Mutations in an antibody Fv against an ArsR family regulator

The target is a DNA-binding transcriptional regulator of the ArsR family, from Alphaproteobacteria: MDINAALSAFGALSQKTRLEVFRLLINAGPAGMSAGDIGEVLGVRQNTMSANLSVLLQAGLVRNEREGRTVRYFADLEGTKELLTFLMADCCGGHPELCAQVMEAIACRKI

The starting Fv has a heavy (HC) and a light (LC) variable domain: VH: QVQLVQSGAEVKKPGASVKVSCKAFGYTFTDHIIHWVRQAPGQGLEWVGWIDPENGDTNYAQKFQGRVTMTRDTSISTAYMELSRLRSDDTAVYYCARMRFFGRAMDIWGQGTMVTVSS VL: DIQMTQSPSSVSASVGDRVTIACRASESVKFFLNWYQQRPGKAPQLLIYAAFMLESGVPSRFSGSGSGTDFTLTINSLQPEDFATYYCQQAVSLPSTFGGGTKLEIK

A model of the two together, with the target as the first chain:
Amino acid sequence: MDINAALSAFGALSQKTRLEVFRLLINAGPAGMSAGDIGEVLGVRQNTMSANLSVLLQAGLVRNEREGRTVRYFADLEGTKELLTFLMADCCGGHPELCAQVMEAIACRKI
Amino acid sequence: QVQLVQSGAEVKKPGASVKVSCKAFGYTFTDHIIHWVRQAPGQGLEWVGWIDPENGDTNYAQKFQGRVTMTRDTSISTAYMELSRLRSDDTAVYYCARMRFFGRAMDIWGQGTMVTVSS
Amino acid sequence: DIQMTQSPSSVSASVGDRVTIACRASESVKFFLNWYQQRPGKAPQLLIYAAFMLESGVPSRFSGSGSGTDFTLTINSLQPEDFATYYCQQAVSLPSTFGGGTKLEIK
């Protein structure tokens, strides 16, 4: 991931509704959510939701799949990994113990 | 500061009515549904109903249908709950609470109004 | 009506402990699951909304997880001010319904 792709991803997340959508999809996990369900949970109209999802799709932060007659959205874990890897490049400036601390804090939340 | 301020405690006899007020401060009153929730002494939380201050639409829990009326006055940013034909098991603290959009959560609660029904 | 079942009904724990409270819905509530803290003599206060979102001003030792029917509230490193009763609430359909509450007593 280059700096322009990273700026695009941060731009996509720099809006309250898009950040909430992304967090919701992370927590939905492998099941994903339809655009209708995302909008219902957030209390956001469908035309606004479609615009927000499009921005996240273009930034590589979400993906979608057709499931019968509906489209389901998921957090794009590969795009998320690339963005986090970009931020943590160069082993935290030669301080790998700091990178390990950050990664441990993130990974330990679920157990 | 966003807050909901309720009217003071009431003592009523069985068969009477009570009207509790809930005044909103610090936000646009008509933008948020107001829920009413009660709590009998030592008991859990029980949903009574809600009112949409924008248009006055209401929804009541079935056990209160026909005894509860929720109204509002948008000119003074105040919601009301009136409960009629009171009986001893209506003794409770009555709360109003504002609903936010995300998750439909009750994000701001009034301080509660104790209503005591005794002979 | 959607029934909300909380467990345990009470728990006694020490400062510094990790406490987990469970809430189960009789049918899917999706992410419309909210958690409230009620201190003795006070109104409830929102802790967690939409199953996992931390309310502004709530300490990060509180967290929520789950979706559908099975939800948990976790308090890491319990503090004396966490002595309260905790309620879950479903907001997917009317009437909105609450769990029976979990009273947390600090030893």

The site is mostly helical, with target E20, R23, L24, N27 and A28 in one stretch, D37, E40, V41 and L42 in another, and M33 in a loop between them. Binder residues always carry HC or LC below, and unprefixed residues are the target's. Numbering runs sequentially along each chain and follows no antibody scheme.

At the start, CDR-H3 lays HC F102 against E20, V41 and L42, while HC G103 makes a backbone-to-backbone hydrogen bond with V41 and HC R104 forms a salt bridge with E40. The light chain contributes LC K30, LC F31 and LC F32 from CDR-L1 and LC F52 from CDR-L2, and framework residue LC R18 hydrogen-bonds to the backbone of I111.

Every structure and binding effect here is predicted by computation, not measured. Each trial is compared with the reference, meaning the best design up to that point.

1. LC V92→R changes a CDR-L3 valine that has no lasting contact with the target. Computed binding goes up, and the mutation joins the reference. The arginine finds no steady partner either, so contacts don't explain the gain. Longer-range attraction to acidic D37 and E40 is one possibility.

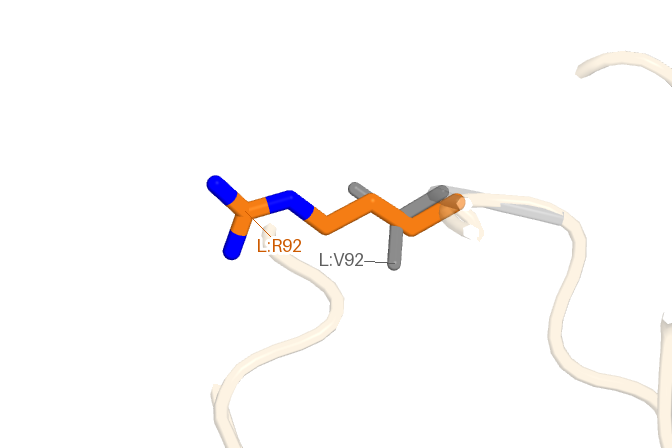
LC V92→R, with the old side chain gray and the new one orange; target residues are blue in close-ups, but none is near enough to appear here. The close-ups each come from a single predicted structure, whose polar contacts are dashed; the text counts only contacts that most of the models share.

2. LC F52→Y adds a hydroxyl to the CDR-L2 ring that rests on R23, L24 and N27. Computed binding drops, so phenylalanine stays. The tyrosine sits against N27 and A28 instead. Elsewhere, HC F102 picks up L24 and LC R18 packs against I111, but LC F31 trades L24 and N27 for D37, and HC R104 loses its salt bridge to E40. The hydroxyl may nudge the interface into a poorer overall fit.

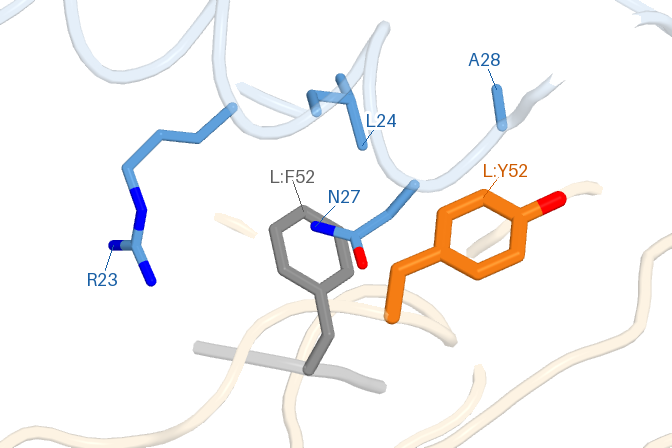
LC F52→Y beside target R23, L24, N27 and A28.

3. LC F32→R puts a positive charge in place of the CDR-L1 ring lying against E40 and V41. Computed binding falls sharply, and the reference is unchanged. The variant has no reliable modelled pose from which to read contacts. Although E40 offers an opposite charge, nonpolar packing probably matters more at this spot.

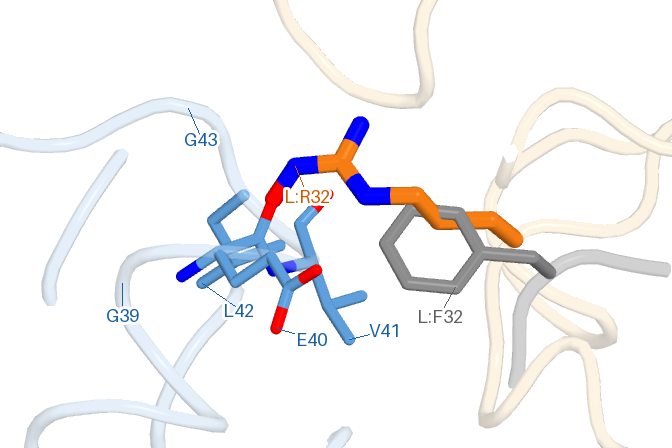
LC F32→R with the target stretch from G39 to G43.

4. HC F101→T replaces a CDR-H3 ring that only grazes V41, L42 and G43. This raises computed binding, and the threonine is carried forward. It forms a hydrogen bond to the backbone of L42. Backbone groups near a helix end often have unmet hydrogen-bonding capacity, so a small polar residue plausibly does more here than a bulky, underused ring.

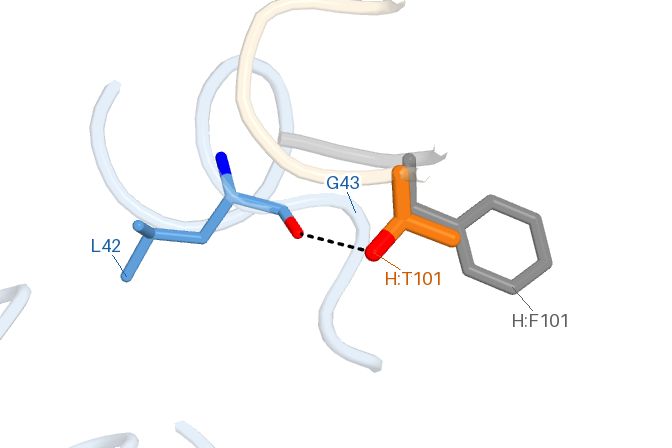
HC F101→T next to target L42 and G43.

5. HC F102→Y alters the next CDR-H3 ring, which lies on E20, V41 and L42. Computed binding goes down, and the mutation is dropped. Tyrosine touches the same residues, so the contacts offer no explanation. Its hydroxyl may be giving up water without finding a good partner.

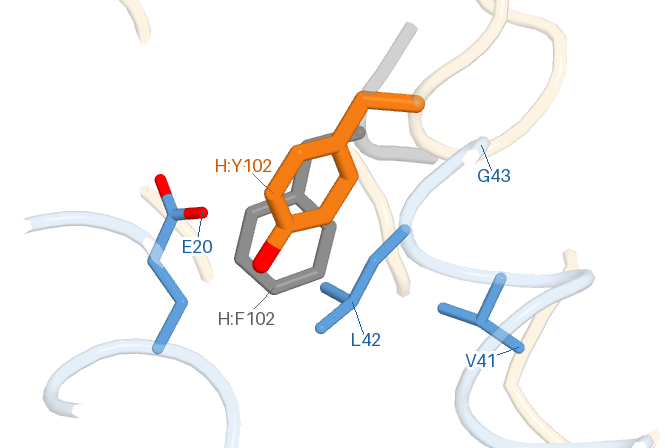
HC F102→Y among target E20, V41, L42 and G43.

6. LC F32→D swaps the ring on E40 and V41 for a short acidic side chain. The result is a large fall in computed binding, and phenylalanine is kept. The complex cannot be placed with confidence. Aspartate likely removes nonpolar cover while also bringing a repulsive charge close to E40.

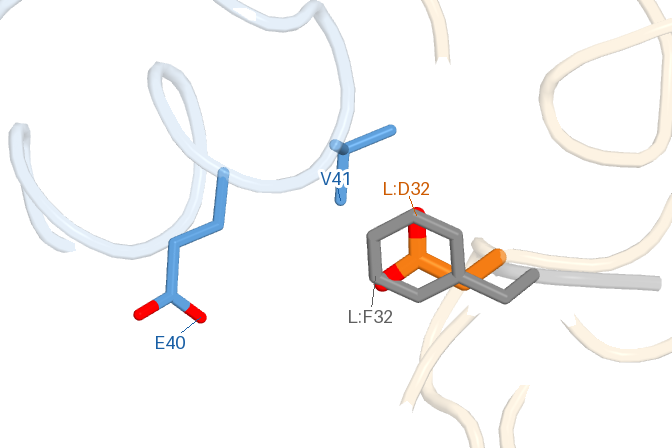
LC F32→D with target E40 and V41.

7. LC K30→Y replaces the CDR-L1 lysine that forms salt bridges with D37 and E40. Computed binding drops steeply, so lysine remains. No dependable pose emerges for the variant. A neutral ring cannot pair with those carboxylates as lysine does, which suggests that the charge helps anchor the loop.

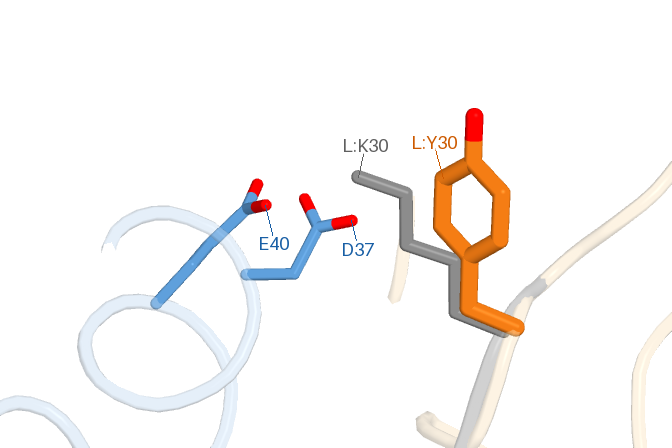
LC K30→Y, laid onto the earlier design's pose, with target D37 and E40.

8. LC F31→Y adds a hydroxyl to the CDR-L1 ring that spans L24, N27, A28, M33 and V41. Computed binding rises, making this the new reference. The pose shifts, and the tyrosine lies against M33, D37 and V41. HC F102 and LC M53 both gain L24, LC F52 trades R23 for A28, and the salt bridge from HC R104 to E40 is lost. The benefit may come from this wider repacking, in which neighbours take over L24 and the more polar ring moves toward D37.

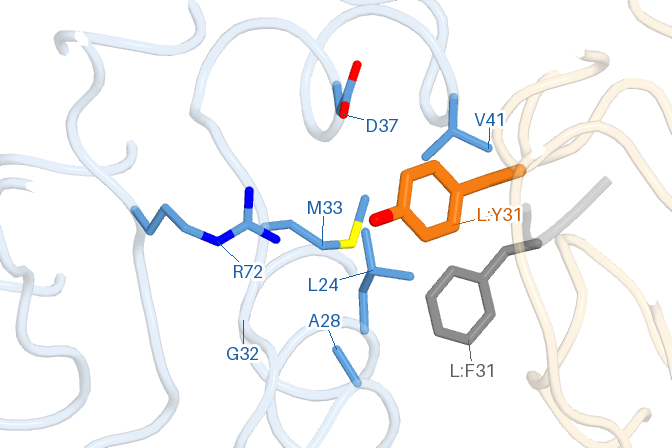
LC F31→Y surrounded by target L24, A28, G32, M33, D37, V41 and R72.

9. HC F102→I puts a branched aliphatic side chain where the ring now touches E20, L24, V41 and L42. Computed binding declines, and the reference stands. Isoleucine keeps E20 and L42 but misses L24 and V41. Being hydrophobic is apparently not enough without the reach of the ring.

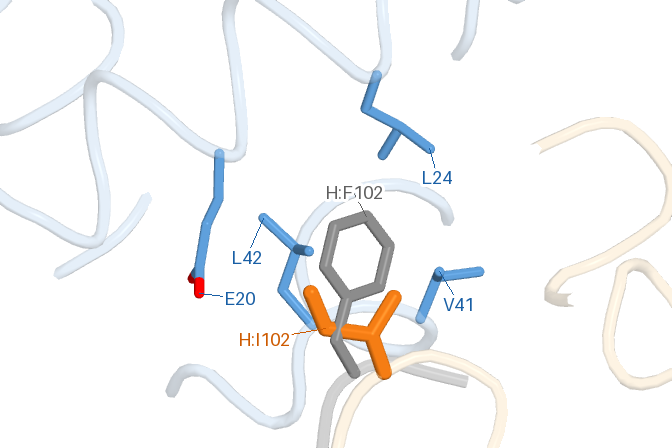
HC F102→I with target E20, L24, V41 and L42.

10. HC F102→P exchanges that same ring, on E20, L24, V41 and L42, for proline. Computed binding is lower, and the mutation is not kept. Only the contact with L42 survives. Lost packing is the likely cause, though proline may also constrain the CDR-H3 backbone.

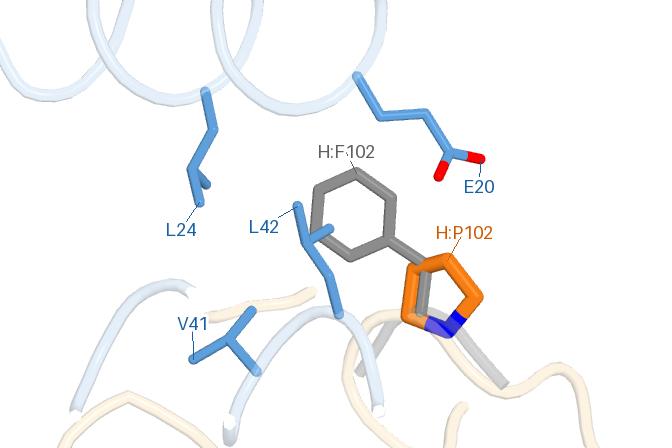
HC F102→P shown against target E20, L24, V41 and L42.

11. LC M53→R introduces a charge at the CDR-L2 methionine lying along R23, L24 and N27. Computed binding goes down a long way, so methionine stays. The binding mode is too uncertain to give new contacts. Arginine could be repelled by R23, and its charged tip would be a poor partner for L24.

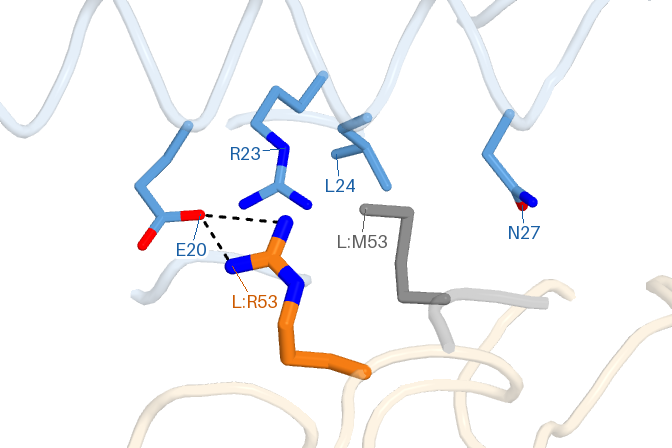
LC M53→R near target E20, R23, L24 and N27.

12. LC F32→Y adds a hydroxyl to the ring that meets E40 and V41. Computed binding plunges, leaving the reference as it is. There is no trustworthy pose to inspect. Since the ring is retained, the inference is that this spot lacks either room or a partner for a polar tip.

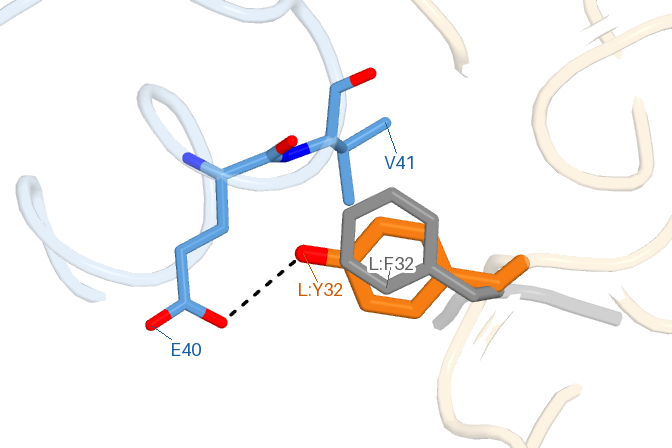
LC F32→Y beside target E40 and V41.

13. LC M53→L replaces the methionine on R23, L24 and N27 with a nonpolar residue of similar size. A large loss of computed binding follows, and leucine is discarded. The prediction settles on no clear arrangement of the complex. With arginine also faring badly, the position seems to need a side chain that is both nonpolar and slender.

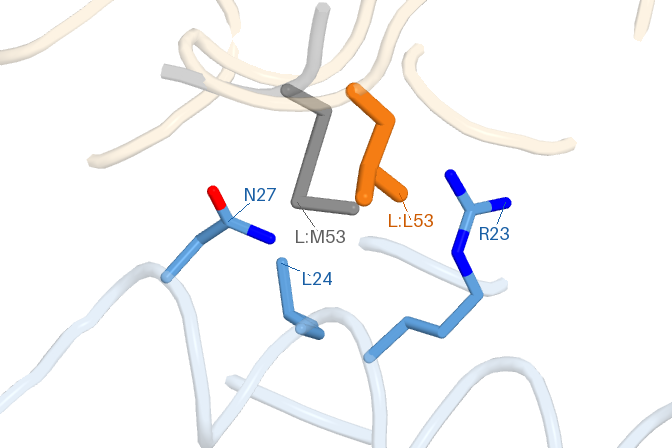
LC M53→L with target R23, L24 and N27.

14. LC F32→L trades the ring on E40 and V41 for a smaller aliphatic group. Computed binding holds about level, and the reference keeps phenylalanine. Leucine still touches E40 but loses V41, while LC R92 gains a salt bridge to E40 that may compensate. Set beside arginine, aspartate and tyrosine, this suggests that a fully nonpolar side chain matters more here than an aromatic one.

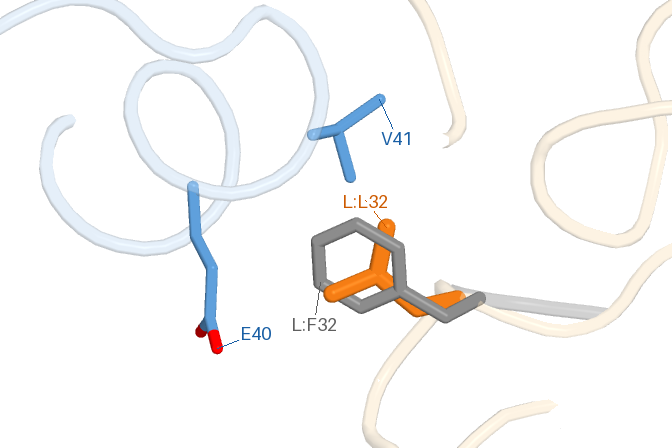
LC F32→L alongside target E40 and V41.

15. HC F102→Y repeats the mutation of trial 5, now with LC Y31 present and the old ring touching L24 as well as E20, V41 and L42. This time computed binding falls heavily, and phenylalanine is retained. Tyrosine keeps all those partners, so again the contacts don't account for the loss. The shifted pose may enclose the ring more tightly and make a hydroxyl costlier.

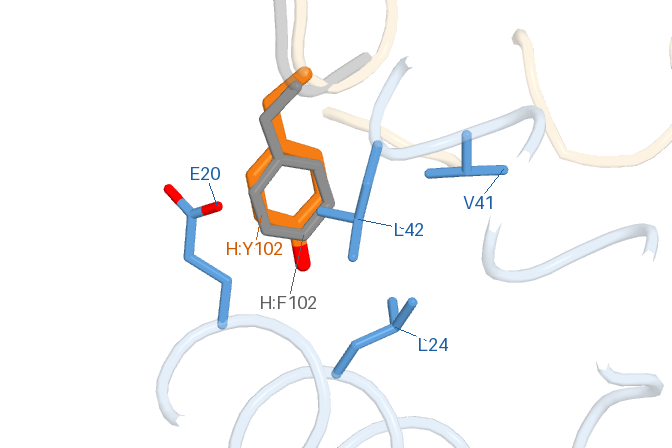
HC F102→Y with target E20, L24, V41 and L42.

The best design overall is the reference set in trial 8, which carries LC V92→R, HC F101→T and LC F31→Y. Its computed binding is far above that of the start, and its interface is predicted with confidence.

Its sequence is: VH: QVQLVQSGAEVKKPGASVKVSCKAFGYTFTDHIIHWVRQAPGQGLEWVGWIDPENGDTNYAQKFQGRVTMTRDTSISTAYMELSRLRSDDTAVYYCARMRTFGRAMDIWGQGTMVTVSS VL: DIQMTQSPSSVSASVGDRVTIACRASESVKYFLNWYQQRPGKAPQLLIYAAFMLESGVPSRFSGSGSGTDFTLTINSLQPEDFATYYCQQARSLPSTFGGGTKLEIK

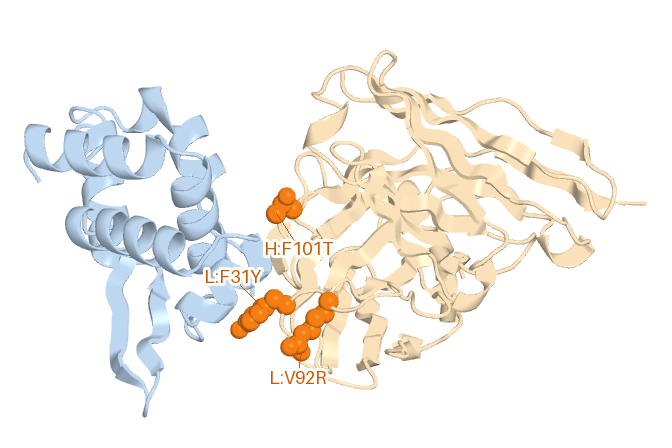
The whole final complex, with the target pale blue, the binder pale orange and the side chains that differ from the start as orange spheres.

Against this target, the predictions favor nonpolar cover over L24, V41 and L42, together with a positive charge, supplied by LC K30, facing D37 and E40. In CDR-H3 they favor phenylalanine at HC 102, flanked by a small hydrogen-bonding threonine at HC 101 and the backbone bond from HC G103 to V41. On the light chain they favor tyrosine at LC 31 over M33, D37 and V41, and phenylalanine or leucine at LC 32. LC F52 and LC M53 cover the helix around L24 and N27, and arginine is preferred to valine at LC 92 despite having no steady contact in the best design.

The changes to avoid, as predicted, are charged or polar groups at LC 32, arginine or leucine at LC 53, smaller side chains at HC 102, and trading the lysine at LC 30 for a neutral ring. Phenylalanine to tyrosine has to be judged position by position: it raises computed binding at LC 31 but lowers it at LC 32, LC 52 and HC 102.